# Nanobody mutations at the surface of an ABM domain-containing protein

The target is the ABM domain-containing protein of Roridomyces roridus.

Target sequence: MVYVVIANMYANEGADIEQQLRTKLPELARGFLETEKGTLTWIPLQDTKDPRKWTIFERYENETSFAAHATEEIQAFLIPKIDVTKLELRFYNEL

Starting nanobody sequence: EVQLVESGGGLVQPGGSLRLSCAASGRRFSRFPMGWFRQAPGKGRELVASISSSGRYTYYPDSVEGRFTISRDNAKRMVYLQMNSLRAEDTAVYYCAAIPMYFGEPRTLYWGQGTQVTVSS

A model of the two together, with the target as the first chain:
Amino acid sequence: MVYVVIANMYANEGADIEQQLRTKLPELARGFLETEKGTLTWIPLQDTKDPRKWTIFERYENETSFAAHATEEIQAFLIPKIDVTKLELRFYNEL
Amino acid sequence: EVQLVESGGGLVQPGGSLRLSCAASGRRFSRFPMGWFRQAPGKGRELVASISSSGRYTYYPDSVEGRFTISRDNAKRMVYLQMNSLRAEDTAVYYCAAIPMYFGEPRTLYWGQGTQVTVSS
């Protein structure tokens, strides 16, 4: 069953932070989709009204594929750039 | 479910040191990045250190960089914060937290109860 993750994040203030996210998140998405067989979808989204609100829409072949996806490089990239107290992950099975 | 218990707080003089400990329960501890936060009276919670799931990457804001060191022992399910060169402005309740960047029980950060650190002459 396809395993779905919705990751909601609130970026730190600053045009440089926004530009780093706009540049890097699509690069990470391409890399995940090229190298991770079990990663089906990884789409970074920016809110249309609040440039600090970001969502990543993720789909994996199964829950184990999501567990294997988590990389320390994305942890190291994101944690300094977001308000970690507002990080929210939601998990679903795709019907 | 991840449960977190902080310890090691206390009263210390400026320039002194303390080592905080965080004991975690749960089999998936080694898959979470972890953080230490602090909350001074009348202020919000501030991240003061984070560590990636294996311990390979750490992050510190400028206010504590060079003075605080985060570490983890995944086999013992422990996270530590070594605080050196303490200042009065470091006075706060310190919380350990699991950062939900991996599949796990918390949908948002899960906090321990906190441990008080007071830096005063």

All structures and outcomes here are computed predictions, not laboratory measurements.

1. The starting binder, which serves as the reference until a design betters it, receives S50I and G55R in CDR2. S50 grazes target I79, and G55 grazes target E72. For this binder, the pair is predicted to hinder binding. I50 packs against target I79, but binder P33 loses its hold on target Q75 and I79, and R55 finds no steady partner. The larger residue at 50 may displace a neighbour's packing.

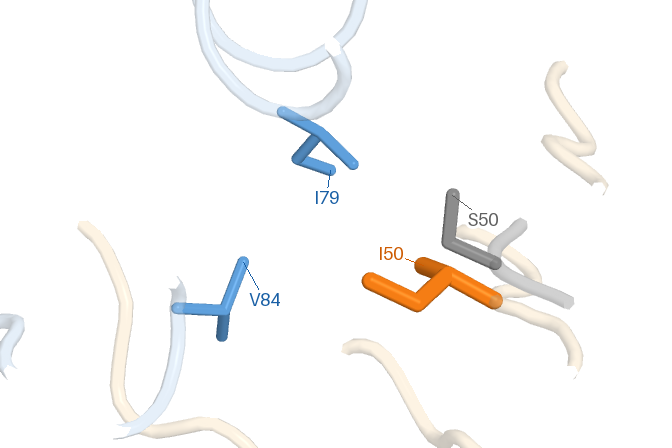
S50I is shown with target I79 and V84, the old side chain in gray, the new in orange and target residues in blue. Each close-up shows one of several predicted models, with close polar atoms joined by dashes; the text goes by what most predictions agree on, which may be fewer bonds.

2. S52P replaces a serine hydrogen-bonded to target E72, and L109F enlarges a CDR3 leucine resting on target V84 and T85. These mutations have a neutral influence on predicted binding, and the reference stands. The pose shifts, with both new residues packing against the old partners. Proline cannot donate a hydrogen bond, but binder S53 gains one to target E72, which may compensate.

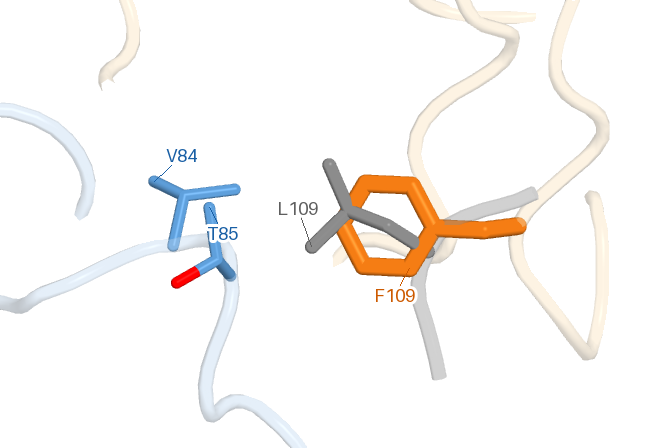
L109F is shown with target V84 and T85.

3. R56N changes the arginine that forms a salt bridge with target E73, while L109K changes the leucine on target V84 and T85. With both, the modelled complex stays about as strong as before. In a shifted pose, N56 only brushes target E72 and K109 target L87. Neither the salt bridge nor the leucine's packing appears essential.

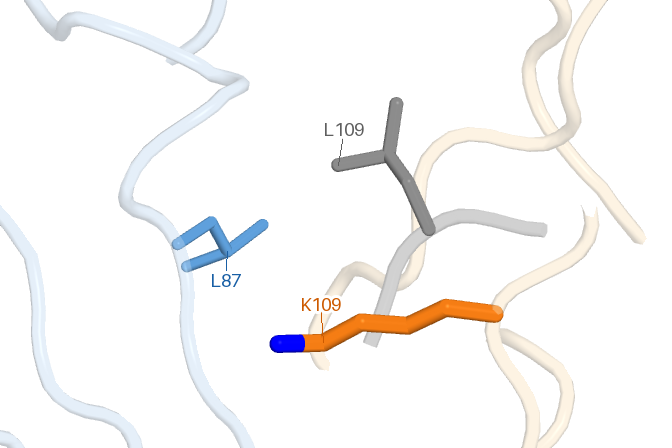
L109K is shown with target L87, the old binder laid onto the new pose.

4. This design combines I99L and R107E in CDR3. I99 lies against target V84, and R107 shares a backbone-to-backbone hydrogen bond with target L89. For this variant, the predicted strength of binding persists. L99 moves to target I79, and E107 makes no lasting contact. One hydrophobic contact seems to substitute for another, and the backbone bond looks dispensable.

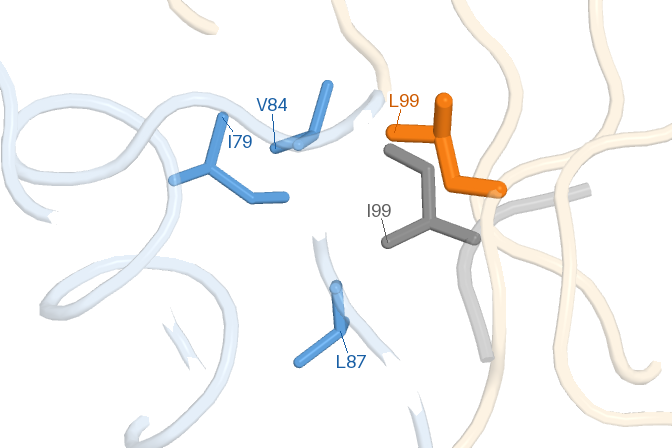
I99L is shown with target I79, V84 and L87.

5. Y102F alters a tyrosine loosely touching target F66, A70, L89 and F91, and F103L replaces a ring lying on target E63 and F66. The changes leave predicted affinity essentially unaltered. F102 settles among target I56, E58, F66, I74 and L78, while L103 meets target A67. Losing the hydroxyl may help the ring enter this largely nonpolar patch, but the contacts do not explain why no gain follows.

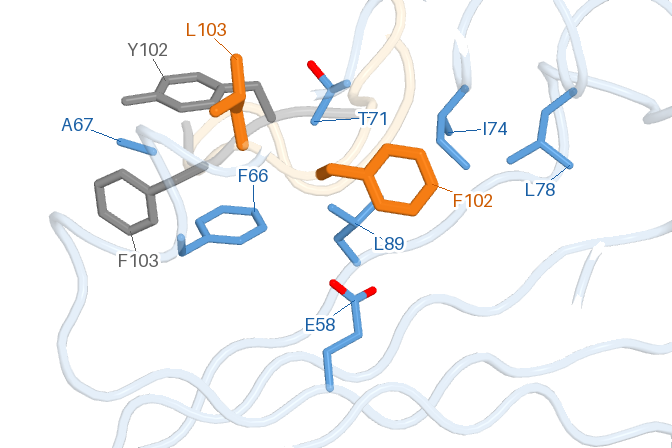
Y102F and F103L are shown with target residues including E58, F66, A67, I74 and L78.

6. S52K replaces the serine bonded to target E72, and T108Y replaces a threonine that skims target L87. For this binder, the pair is predicted to hinder binding severely. No reliable pose emerges, so new contacts cannot be assigned. Although lysine complements glutamate in charge, it may be too long for the serine's place; the tyrosine could also contribute.

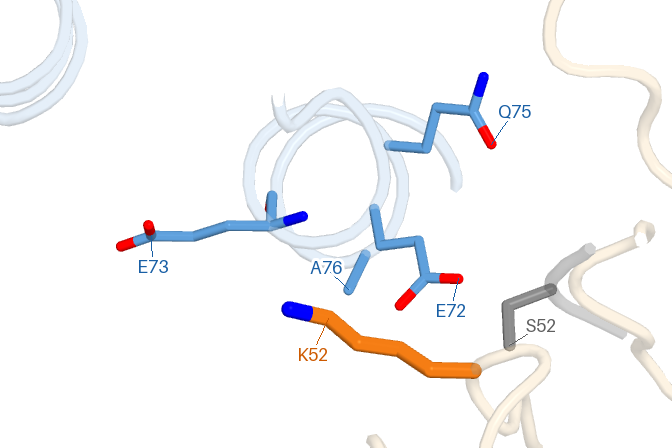
S52K is shown with target E72, E73, Q75 and A76.

7. R56S and L109E change the arginine paired with target E73 and the leucine on target V84 and T85. Together they have a neutral influence on computed binding. S56 grazes target E72 and E109 has no steady contact, while binder L47 reaches target V84 and binder S53 bonds to target E72. As in design 3, both original side chains appear replaceable.

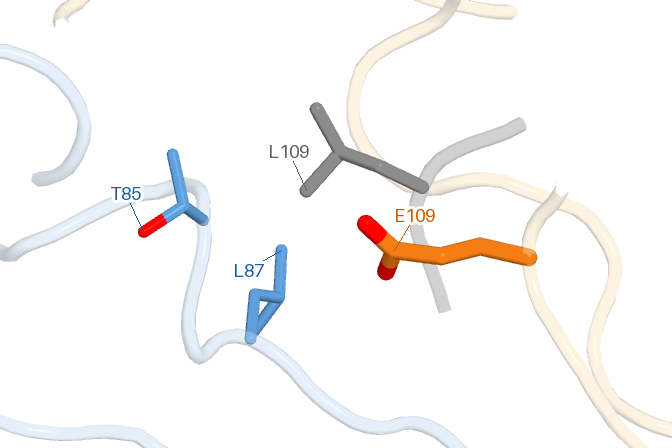
L109E is shown with target T85 and L87, the old binder laid onto the new pose.

8. Y59L replaces a CDR2 ring resting on target P80, and R107K changes the residue whose backbone bonds to target L89. Owing to these mutations, the modelled complex weakens. K107 keeps the backbone bond, and L59 touches target I79 and P80. Since position 107 tolerates glutamate in design 4, the lost tyrosine is the likelier cause, perhaps because an aromatic face suits proline particularly well.

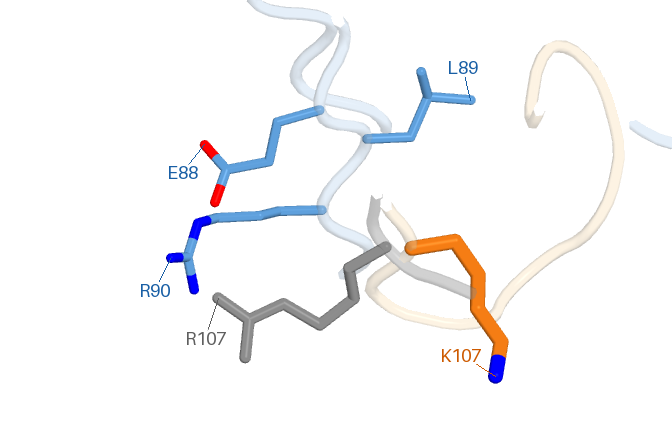
R107K is shown with target E88, L89 and R90.

9. S50L enlarges the serine at the edge of target I79, and L109Y replaces the leucine on target V84 and T85. For this variant, the predicted strength of binding shrinks. L50 packs against target I79, and Y109 hydrogen-bonds to the target backbone at V84 and T85. However, binder I99 loses target V84, and binder M101 loses target Q75 and L78. As in design 1, bulk at 50 may disturb more useful packing.

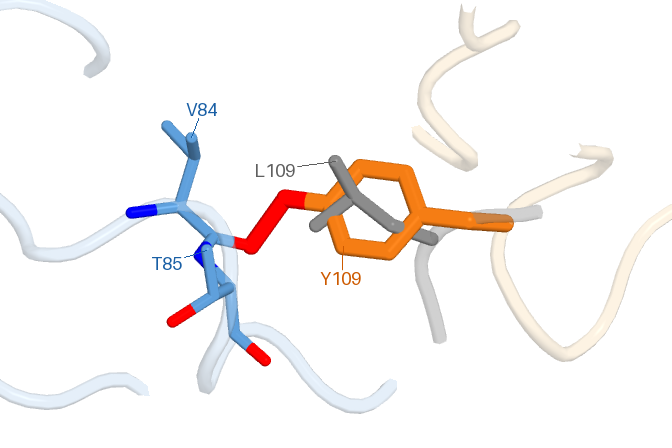
L109Y is shown with target V84 and T85.

10. F103S removes the ring on target E63 and F66, and G104N adds a side chain where glycine brushes target F91. Within the binder, these changes increase predicted affinity, and the design becomes the reference. S103 lightly touches target F66, L89 and F91, and N104 target E63 and F66. Such faint contacts hardly explain the gain. The pair may let the loop settle differently, since binder Y102 now engages target E58, F66 and H69.

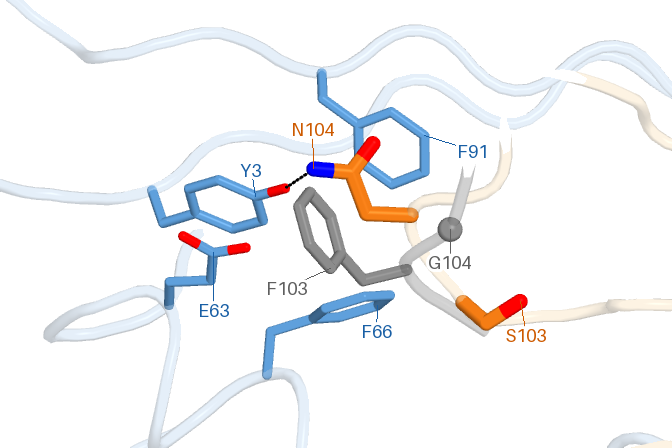
F103S and G104N are shown with target Y3, E63, F66 and F91.

11. The new reference receives P100Y and N104S. P100 has no steady target contact here, and N104 grazes target E63 and F66. For this binder, the pair is predicted to be binding-neutral and is not kept. Y100 only skims target L89, and S104 target Y3, E63 and F91. Both remain peripheral, which probably accounts for the tolerance.

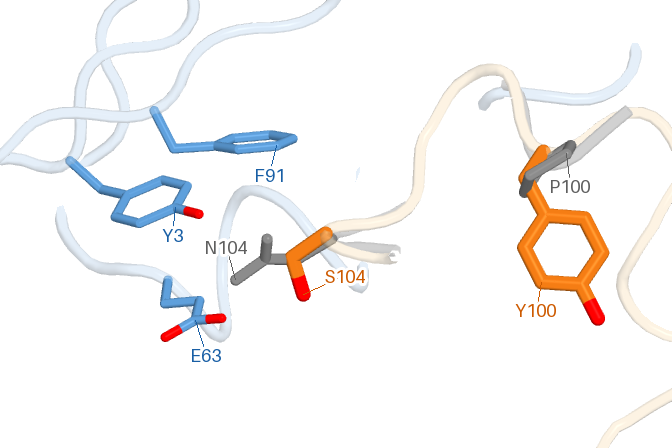
N104S and P100Y are shown with target Y3, E63 and F91.

12. S52D changes the serine bonded to target E72. Y102R replaces a tyrosine that hydrogen-bonds to target E58 and packs against it and target F66 and H69. These mutations strongly disfavor predicted binding. D52 lies against target Q75, R102 moves to target T71, and binder S54 loses its hydrogen bonds to target E72. Repulsion between carboxylates and loss of aromatic packing are both plausible causes.

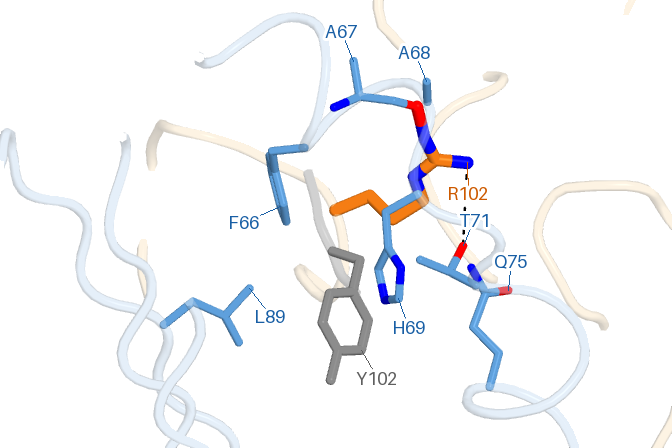
Y102R is shown with target residues including F66, H69 and T71.

13. S53F and N104R enlarge residues in light contact, S53 with target E72 and N104 with target E63 and F66. With both, the modelled complex holds about as before. F53 packs against target E72, and R104 forms a salt bridge with target E63. The cost of desolvating and ordering charged side chains may offset their attraction.

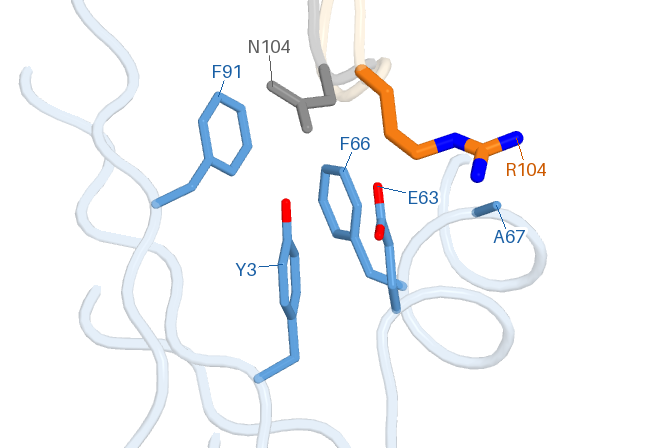
N104R is shown with target Y3, E63, F66, A67 and F91.

14. Y102I removes the ring held by target E58, F66 and H69, and T108F replaces a threonine now hydrogen-bonded to the backbone of target L87. For this variant, the computed strength of binding shrinks. I102 touches target A70 instead, and F108 target E88. Neither side chain can hydrogen-bond, and isoleucine lacks the ring's reach, so either mutation could be responsible.

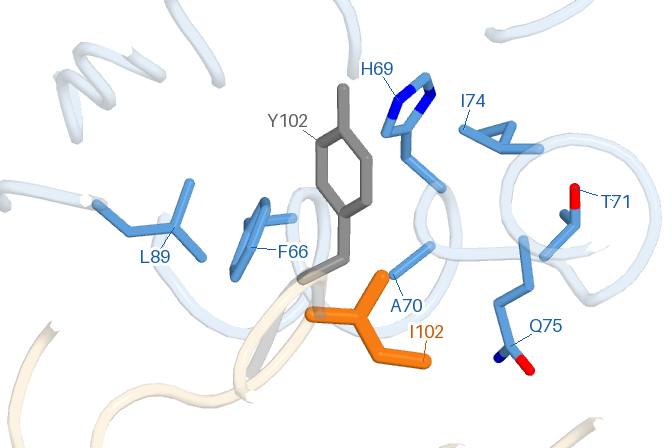
Y102I is shown with target residues including F66, H69 and A70.

15. S52R and Y59I replace the serine bonded to target E72 and the tyrosine on target P80. These changes greatly decrease the binder's predicted affinity. R52 still touches target E72, but binder S54 and Y57 lose their contacts with that glutamate. I59 lies on target A76, I79 and P80. Arginine probably crowds the loop around target E72, and the missing ring may add to the loss.

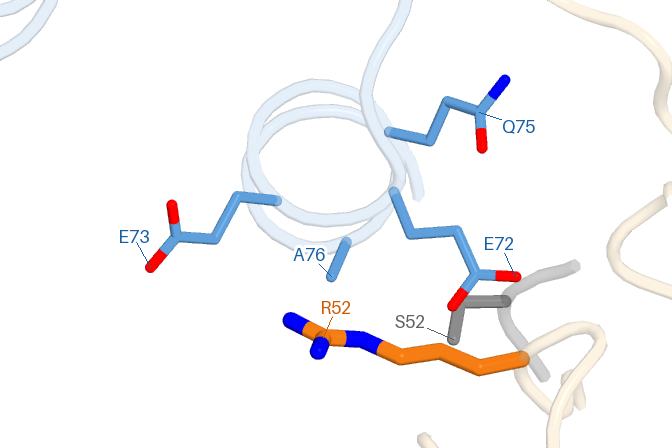
S52R is shown with target E72, E73, Q75 and A76.

16. I99W enlarges the residue on target V84, and S103G trims the serine near target F66, L89 and F91. For this binder, the pair is expected to hinder binding. W99 bonds to the backbone of target V84 and reaches target L87, while G103 grazes target Y3 and F91. The pose shifts, separating binder P33 from target I79 and binder M101 from target Q75 and L78. The indole may be too large, though glycine could also loosen the loop.

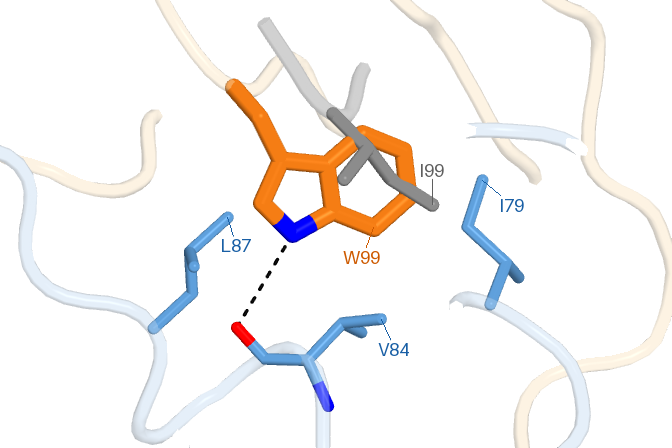
I99W is shown with target I79, V84 and L87.

17. G55H changes a glycine that brushes target E72, and Y57F removes the hydroxyl from a ring on target E72 and A76. These mutations have a neutral influence on predicted binding. H55 finds no steady partner, and F57 keeps the tyrosine's contacts. The ring seems sufficient at 57.

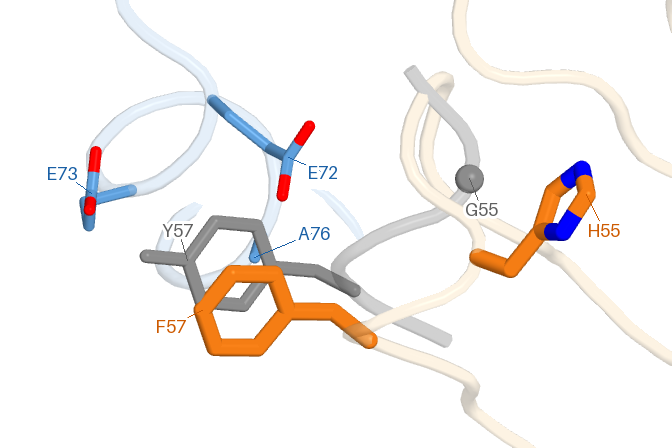
Y57F and G55H are shown with target E72, E73 and A76.

18. S53P replaces a serine lightly touching target E72, and M101L replaces a methionine set among target Q75, L78, I79 and L87. Owing to these mutations, the modelled complex strengthens, and this design becomes the reference. P53 packs against target E72, while L101 retains target Q75, I79 and L87. Proline may preorganize CDR2, and leucine has less flexibility to lose than methionine, but their contributions cannot be separated.

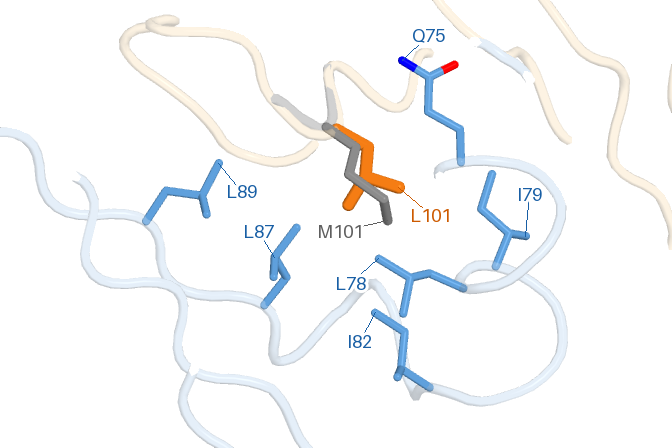
M101L is shown with target residues including Q75, L78, I79 and L87.

19. R28T in CDR1 and P100A in CDR3 change residues with no steady target contact. The changes do not appreciably alter predicted affinity, and the reference stands. T28 remains unengaged, and A100 grazes target L89. Contacts appear elsewhere, including a hydrogen bond from binder N104 to target E63, but seem to add little.

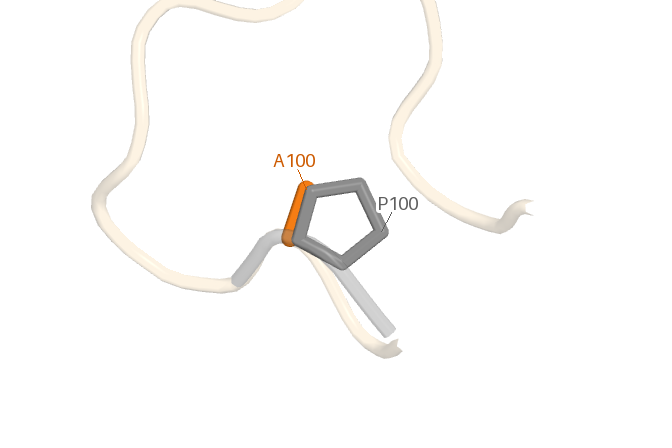
P100A is shown with no target residue near enough to be drawn.

The best design overall is design 18, which carries S53P, M101L, F103S and G104N. It is predicted to bind far better than the starting binder, although its interface is modelled with only moderate confidence.

Final sequence: EVQLVESGGGLVQPGGSLRLSCAASGRRFSRFPMGWFRQAPGKGRELVASISPSGRYTYYPDSVEGRFTISRDNAKRMVYLQMNSLRAEDTAVYYCAAIPLYSNEPRTLYWGQGTQVTVSS

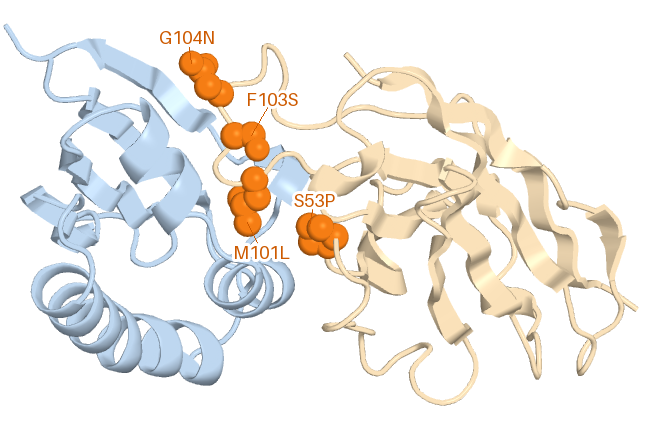
The final complex is shown with the target in pale blue, the binder in pale orange and side chains that differ from the start as orange spheres.

The predictions favor a compact CDR2 around target E72, with binder S52 and S54 supplying hydrogen bonds and P53 packing alongside. They also favor aromatic rings at binder 57 and 59, against target A76 and P80. In CDR3, medium-sized aliphatic residues at 99 and 101 suit target I79, V84 and L87, supported by binder P33 and F37. An aromatic residue at binder 102 suits the patch around target F66, I74 and L78, and is best followed by serine at 103 and a polar residue at 104.

The predictions argue against charge at binder 52, bulk at 50, tryptophan at 99, aromatic residues at 108 and loss of the ring at 59 or 102, though each inference rests on paired mutations. Binder positions 56, 100 and 109 accept varied side chains. An added contact brings little predicted benefit on this target if it unsettles the hydrogen bonds to target E72 or the packing around target Q75 and I79.